# A nanobody against a DUF1330 protein: interface review

The starting design is a nanobody (VHH) that sits against a helix and the neighbouring loops and strand of a DUF1330 domain-containing protein from Synechococcales.

Target sequence: MAKGYWVVTGTIHTPLGMVPFINKFNAWLPTVGARLLIRDLQTDVREGTPGSVNIVVEFDSKEKAVTAYESKEYQELINLRLQHSDINLTITEELTNQDSN

Starting design: QLQLVESGGGLVQPGGSLRLSCAASGFTFSRYVMAWVRQPHGKGLEYIATINENPDYIWYSDSVKGRFTISRDNAKNTLYLQMNSLKPEDTAMYYCARLWLWESGILDVYKGQGTQVTVSS

The two are predicted to dock like this:
Amino acid sequence: MAKGYWVVTGTIHTPLGMVPFINKFNAWLPTVGARLLIRDLQTDVREGTPGSVNIVVEFDSKEKAVTAYESKEYQELINLRLQHSDINLTITEELTNQDSN
Amino acid sequence: QLQLVESGGGLVQPGGSLRLSCAASGFTFSRYVMAWVRQPHGKGLEYIATINENPDYIWYSDSVKGRFTISRDNAKNTLYLQMNSLKPEDTAMYYCARLWLWESGILDVYKGQGTQVTVSS
């Protein structure tokens, strides 16, 4: 089963305001079986302007990544971070040997 | 060796203005988000403003938004708070603070000794 991912770039503007979000997010992730592969708040930017934040969350499938994102629990967590950060979040799937040309 | 020294507090009438300064030493000032935090007598701490490193992002609490202005001079290692339209409820000890958000979600806070602001007739 191909893994699914949240791939996040962005910037935290007000670290103080992010604390409630990070604490609740840390507690919530295990309840949906997700694995936090990367959380780097001081990333080394080489090209473009993606911001200093990189986060990668792994799910057992892309469908599970979508379900977690659309869940009531996560949608309420978004409210905690909206005024304190600008992020780009995409949901994507692991590259597999079955990819077509 | 890390020090934050606040100054500029005092007694002022309602509607008045004050400018607080904070001299930083013992760390690389330009690499940290800085904050002003206040504590009214017998009450808890309130974060009232933060300013990022560059600076291009500033946050204010609703209690001071529109009346207070945070700024920094990275060349002089100094943080400022311009306080206008002061009210009696602004009476508090005012602290300069250095903030660091760890990836775990813990906010590391180093706070100075403070400067008293008293707003009364």

Residues are numbered sequentially along each chain, not by an antibody scheme. All structures are computed, and the binding effects estimated from them have not been tested experimentally.

The binder gathers around the target's helical Pro15 and Leu16: Val33 rests on the proline, Tyr47 and Thr50 on the leucine, and Leu107 on both. Binder Leu101 spans target Pro15, Ile22 and Leu41, while binder Tyr57 and Trp100 meet target His13 and Gln42, respectively. Backbone hydrogen bonds join binder Glu103 to target Arg39 and binder Ser104 to target Asn26.

## The helix from Pro15 to Ile22

The first mutant changes binder tryptophan 59 to valine and leucine 107 to aspartate. Trp59 grazes target Thr14, Leu16 and His84, while Leu107 covers Pro15 and Leu16. Predicted affinity decreases sharply, and no reliable binding pose emerges. A charge against this nonpolar patch is a plausible cause, although the two mutations cannot be separated.

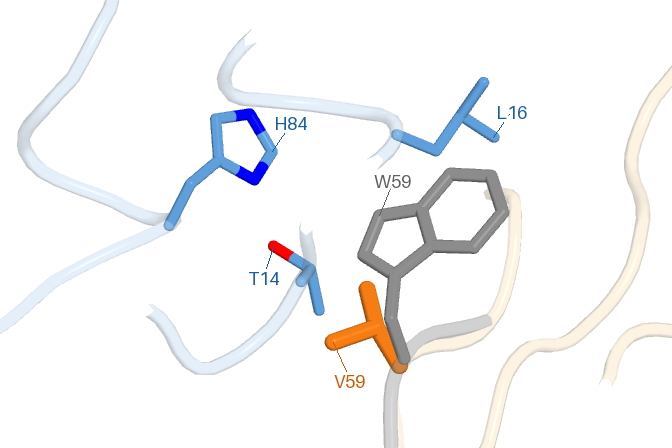
Tryptophan 59 to valine, overlaid on the incumbent's pose, with the old side chain gray, the new one orange, and target Thr14, Leu16 and His84 blue. The close-ups each come from a single predicted structure, whose polar contacts are dashed; the text goes by what most predictions agree on, which may be fewer bonds.

The next mutant pairs threonine 50 to tyrosine with leucine 99 to methionine. Thr50 lies against target Leu16, which Leu99 only brushes. The result is a large predicted loss, with the binder's placement uncertain. Tyrosine may be too bulky for the threonine's space, but methionine could also contribute.

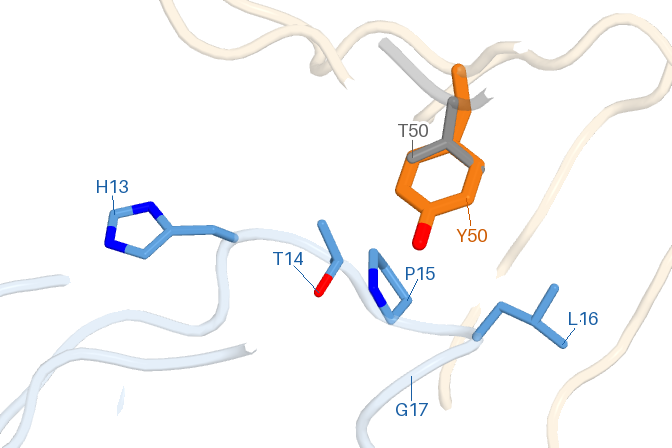
Threonine 50 to tyrosine, beside the target stretch from His13 to Gly17.

Glycine 105 to proline alters a binder loop residue that skims target Val19 and Ile22. The modelled interface deteriorates severely and has no dependable arrangement. Proline both adds bulk and restricts the backbone, and either could disturb the loop.

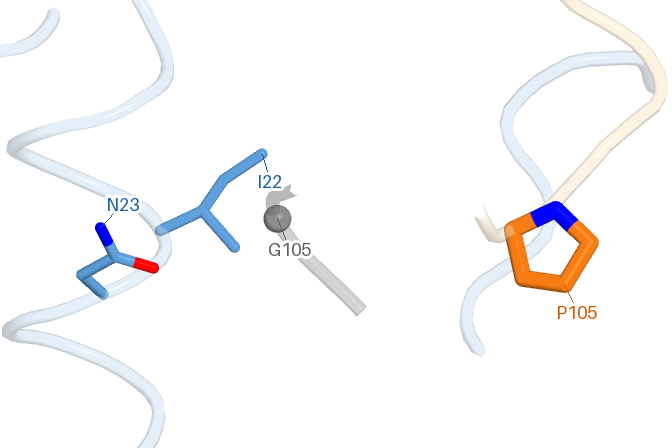
Glycine 105 to proline, overlaid on the incumbent's pose near target Ile22 and Asn23.

Glycine 105 to methionine puts a flexible side chain at the same glancing contact with target Val19 and Ile22. The predicted effect is strongly negative, again without a trustworthy pose. Since such different replacements fare alike, the position probably needs glycine's small size or backbone freedom.

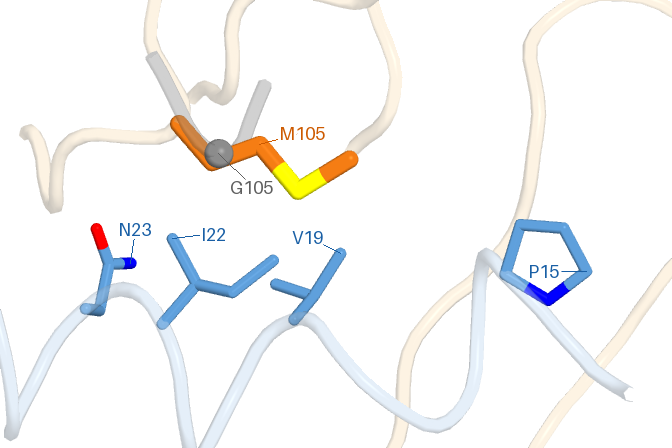
Glycine 105 to methionine, with target Pro15, Val19, Ile22 and Asn23.

## His13 and the segment from Arg39 to Gln42

Tyrosine 57 to asparagine replaces the binder ring that leans on target His13 with a short amide. The modelled interaction gets much weaker, and the complex is poorly defined. Asparagine may be too short to maintain the contact with the histidine.

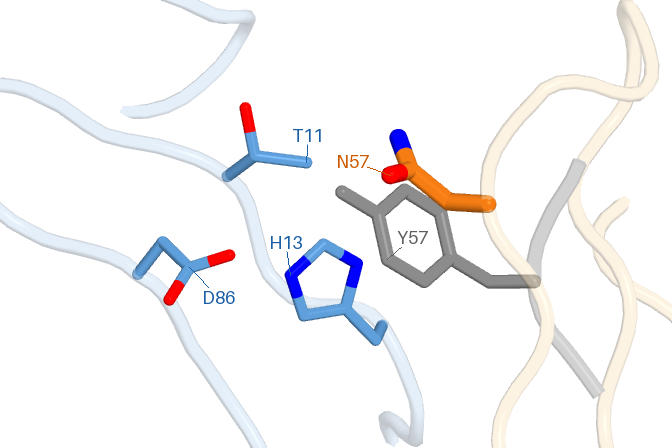
Tyrosine 57 to asparagine, with target Thr11, His13 and Asp86.

Glutamate 103 to asparagine changes a binder residue that lies against target Arg39 and Leu41, makes a backbone hydrogen bond to Arg39, and holds its negative charge near Asp40. Predicted affinity increases, and this mutant becomes the incumbent. Asn103 keeps the bond and packing with Arg39, settles against Asp40, and forms a hydrogen bond to the backbone of Leu41. Relief of charge repulsion and the added bond probably explain the gain.

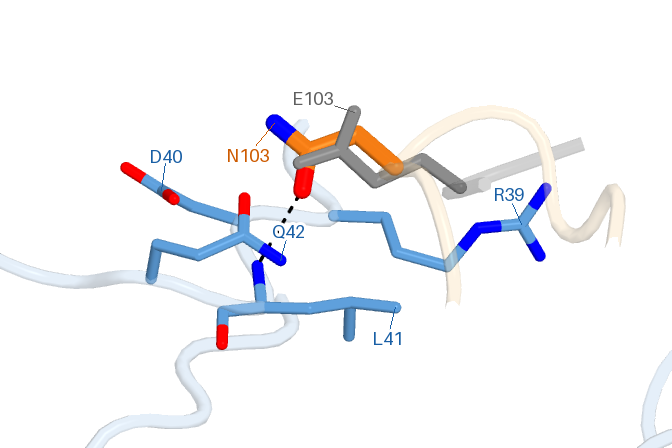
Glutamate 103 to asparagine, with target Arg39, Asp40, Leu41 and Gln42.

On that background, leucine 99 to valine accompanies tryptophan 100 to glutamine. Leu99 has marginal contact with target Leu16, and Trp100 rests on Gln42. A large predicted loss follows. Val99 only grazes Pro15 and Leu16, and Gln100 scarcely reaches Gln42. Reduced packing there may matter, as may the effect of a branched valine on the loop's shape.

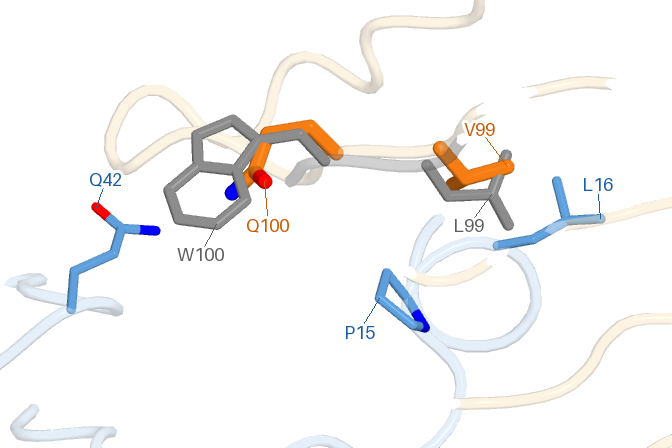
Leucine 99 to valine and tryptophan 100 to glutamine, with target Pro15, Leu16 and Gln42.

Another mutant combines tyrosine 57 to isoleucine with asparagine 103 to arginine, changing both the contact with target His13 and the residue bonded to Arg39 and Leu41. The modelled interface deteriorates greatly, leaving no credible pose. The new arginine could be repelled by target Arg39 despite the nearby Asp40, but its effect is confounded with removal of the tyrosine.

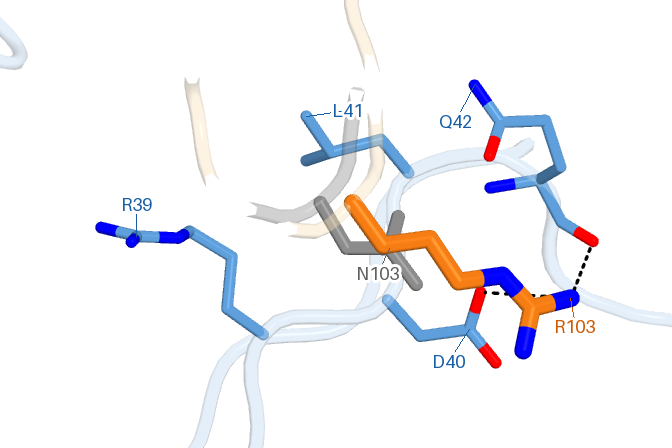
Asparagine 103 to arginine, beside the target segment from Arg39 to Gln42.

Tryptophan 102 to lysine exchanges a binder ring in faint contact with target Leu41 for a flexible, charged chain. The predicted effect is positive, so Lys102 joins Asn103 in the incumbent. Lysine touches Leu41 just as lightly, and the contacts do not explain the gain. A polar residue may simply suit this peripheral position better.

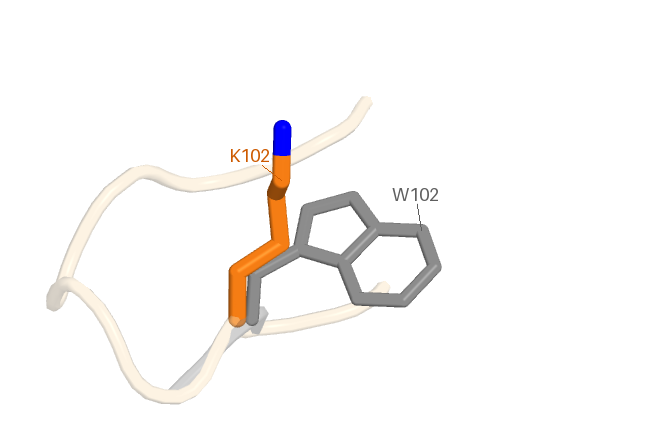
Tryptophan 102 to lysine, with no target residue close enough to be drawn.

## The surface around His13, Pro15 and Leu16

Valine 33 to methionine and threonine 50 to arginine lengthen two binder side chains together. In the incumbent, Val33 sits on target Pro15, and Thr50 lightly touches Thr14 and Leu16. Predicted affinity decreases steeply, and the binder cannot be placed with confidence. Crowding at the start of the helix is a reasonable inference, though either mutation could be responsible.

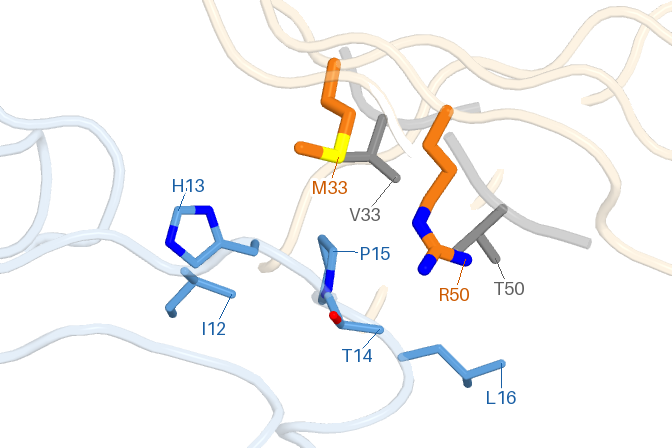
Valine 33 to methionine and threonine 50 to arginine, with target Ile12 through Leu16.

Leucine 99 to phenylalanine introduces a ring where the binder only just reaches target Leu16. The modelled interaction gets weaker. Phe99 now presses against Leu16, but a hydrogen bond that the incumbent makes from binder Tyr57 to target His13 disappears. The ring may shift the binder's seating, although these contacts alone do not establish the cause.

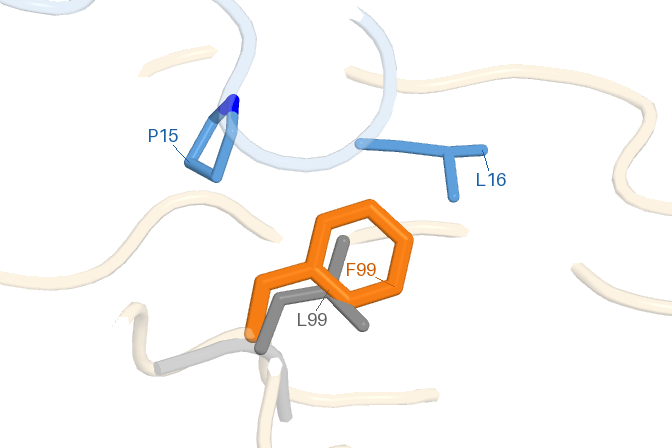
Leucine 99 to phenylalanine, with target Pro15 and Leu16.

Tyrosine 57 to glutamine comes together with leucine 107 to tyrosine. Tyr57 both leans on and hydrogen-bonds to target His13, while Leu107 now covers Pro15, Leu16 and Val19. The predicted loss is large, and the binding geometry is unresolved. Tyrosine may fit poorly in the leucine's place on the helix, with an unknown contribution from Gln57.

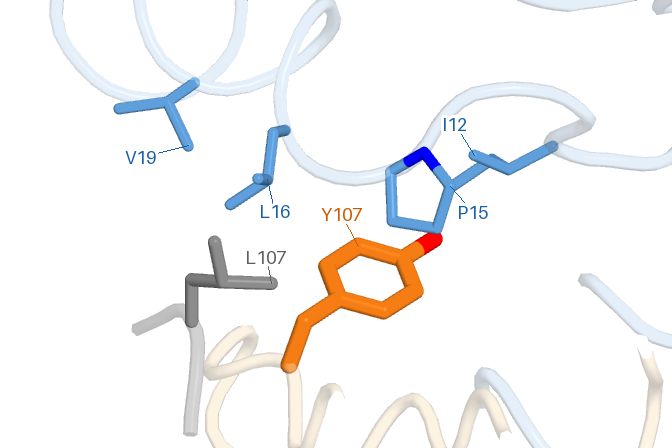
Leucine 107 to tyrosine, with target Ile12, Pro15, Leu16 and Val19.

Tyrosine 57 to arginine, made alone, replaces the same partner of target His13 with a long, positive side chain. Predicted affinity is about unchanged, and the incumbent keeps tyrosine. Arg57 still lies against His13 and, in place of the hydrogen bond, forms a salt bridge with target Asp86. Its flat guanidinium group may stand in for the ring, making the exchange roughly even.

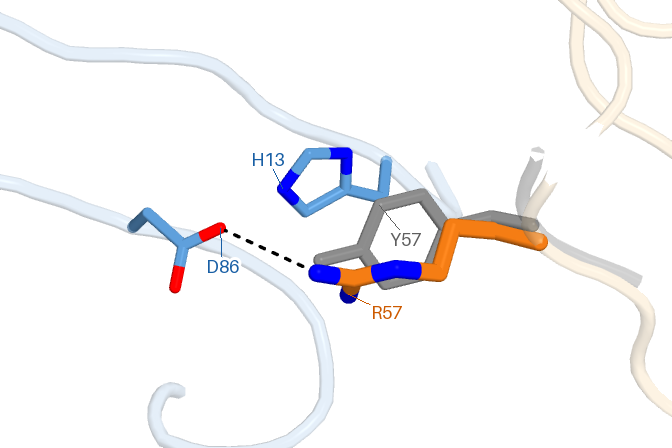
Tyrosine 57 to arginine, with target His13 and Asp86.

Leucine 99 to tyrosine revisits the binder's slight contact with target Leu16. The predicted effect is essentially neutral, so Leu99 stays. Tyr99 fits against Pro15 and Leu16 and hydrogen-bonds to the Leu16 backbone, but binder Tyr57 loses its bond to His13 and binder Trp100 loses its packing on Gln42. The new bond may offset the cost of accommodating a ring, which phenylalanine has no hydroxyl to do.

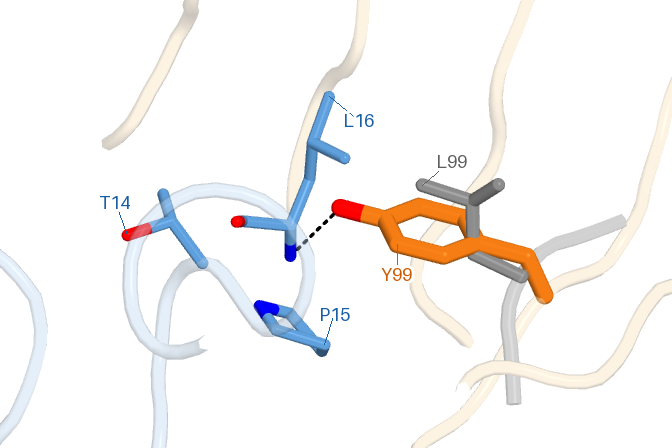
Leucine 99 to tyrosine, with target Thr14, Pro15 and Leu16.

Valine 33 to asparagine and tryptophan 100 to leucine change the binder residues resting on target Pro15 and Gln42, respectively. The modelled interface improves, and both mutations enter the incumbent. Asn33 stays against Pro15 and adds a hydrogen bond to the His13 backbone, while Leu100 preserves the Gln42 contact. Elsewhere, binder Thr50 closes onto Leu16 and binder Tyr57 gives up its bond to His13. The bond from Asn33 is a plausible source of the gain, but neither mutation is tested alone.

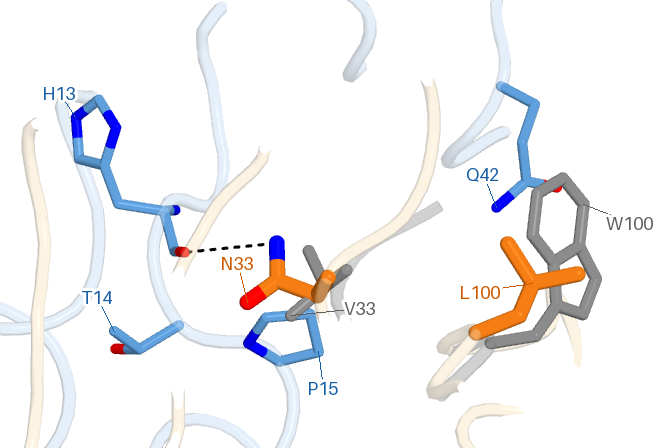
Valine 33 to asparagine and tryptophan 100 to leucine, with target His13, Thr14, Pro15 and Gln42.

## The His13 loop and the helix face

Tyrosine 57 to glutamate is combined with glycine 105 to tyrosine. Tyr57 still rests on target His13, and Gly105 now skims Ile22 and Arg39. The modelled interaction gets far weaker, with no convincing pose. Glutamate could be repelled by target Asp86, and the earlier single mutants suggest that losing glycine may be enough by itself.

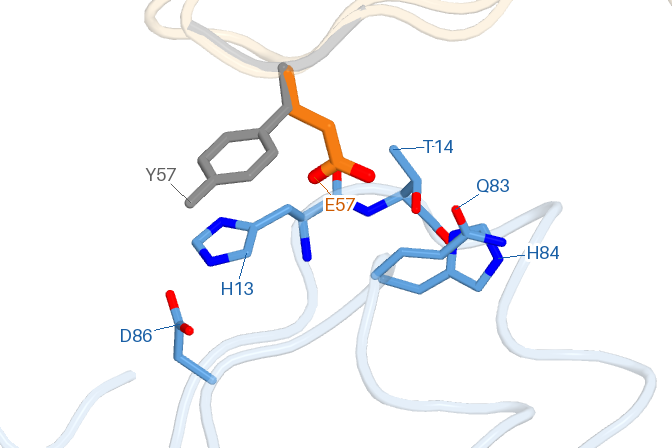
Tyrosine 57 to glutamate, overlaid on the incumbent's pose near target His13, His84 and Asp86.

Tyrosine 57 to phenylalanine and glycine 105 to alanine remove a hydroxyl beside target His13 and add a methyl group near Ile22 and Arg39. Predicted affinity decreases greatly, and the binder's position is again uncertain. This fits a strict need for glycine at 105, although a role for the missing hydroxyl cannot be excluded.

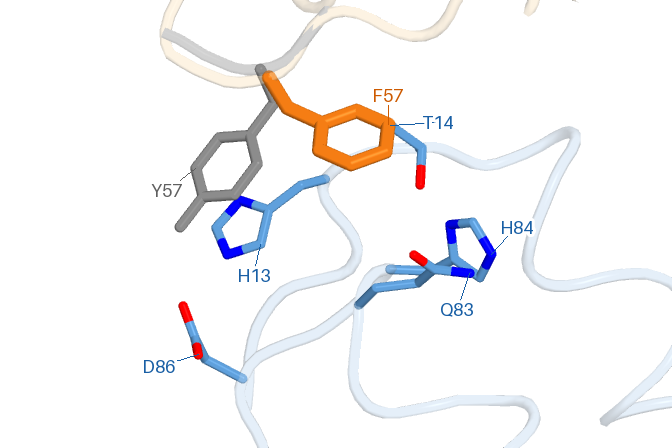
Tyrosine 57 to phenylalanine, overlaid on the incumbent's pose near target His13, His84 and Asp86.

Asparagine 33 to tyrosine is paired with leucine 107 to tyrosine. Asn33 bonds to the target's His13 backbone and touches Pro15, while Leu107 lies across Pro15, Leu16 and Val19. The predicted effect is strongly negative, and no well-defined complex results. The rings may overcrowd Pro15. Both mutants containing Tyr107 fare badly, but each carries a second mutation.

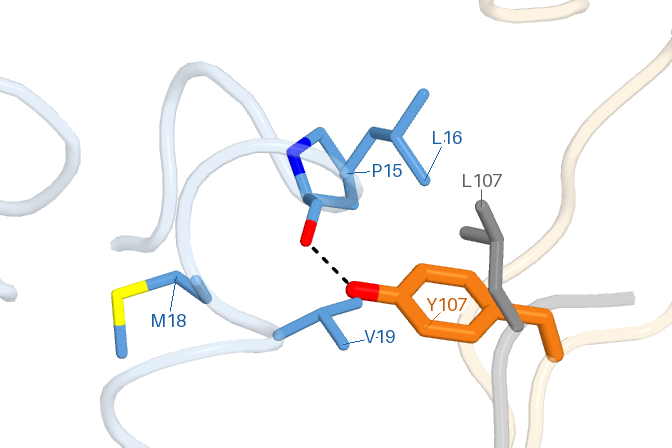
Leucine 107 to tyrosine, with target Pro15, Leu16, Met18 and Val19.

## The whole interface

The best design carries valine 33 to asparagine, tryptophan 100 to leucine, tryptophan 102 to lysine and glutamate 103 to asparagine. It shows a large predicted gain over the start, and its interface is modelled with confidence.

Final design: QLQLVESGGGLVQPGGSLRLSCAASGFTFSRYNMAWVRQPHGKGLEYIATINENPDYIWYSDSVKGRFTISRDNAKNTLYLQMNSLKPEDTAMYYCARLLLKNSGILDVYKGQGTQVTVSS

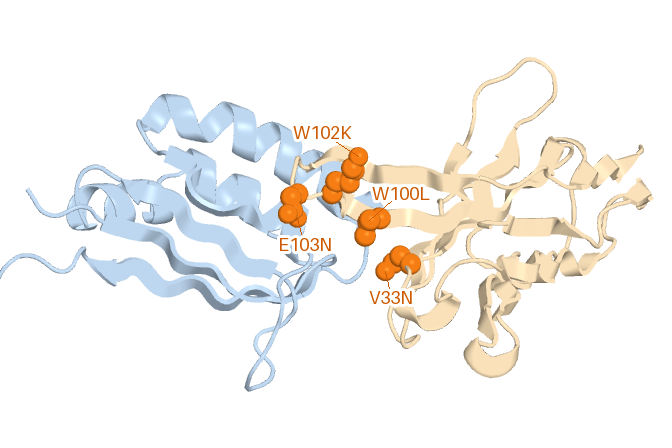
The final complex, with the target pale blue, the binder pale orange, and side chains that differ from the start as orange spheres.

The predictions favor close, largely nonpolar packing over the target helix. Binder Tyr47, Thr50 and Trp59 surround target Leu16, Leu107 covers Pro15, Leu16 and Val19, and Leu101 bridges Pro15, Ile22 and Leu41. Around this core they favor small, neutral amides that reach the target backbone: binder Asn103 at Leu41 and, with less direct evidence, Asn33 at His13. Backbone hydrogen bonds also tie binder Asn103 and Ser104 to target Arg39, and binder Leu101 to Gln42.

Among the other binder positions, leucine suffices at 100 alongside Asn33, and lysine is preferred to tryptophan at 102. Position 57 appears to need enough reach to lie against target His13, which tyrosine and arginine provide about equally. Aromatic rings at 99 bring no predicted gain over leucine.

The predictions argue most directly against replacing binder Gly105, shortening Tyr57 to asparagine, or leaving a negative charge at 103 beside target Asp40. On the evidence of paired mutations only, they also disfavor bulky residues at 33 and 50, and aspartate or tyrosine in place of Leu107.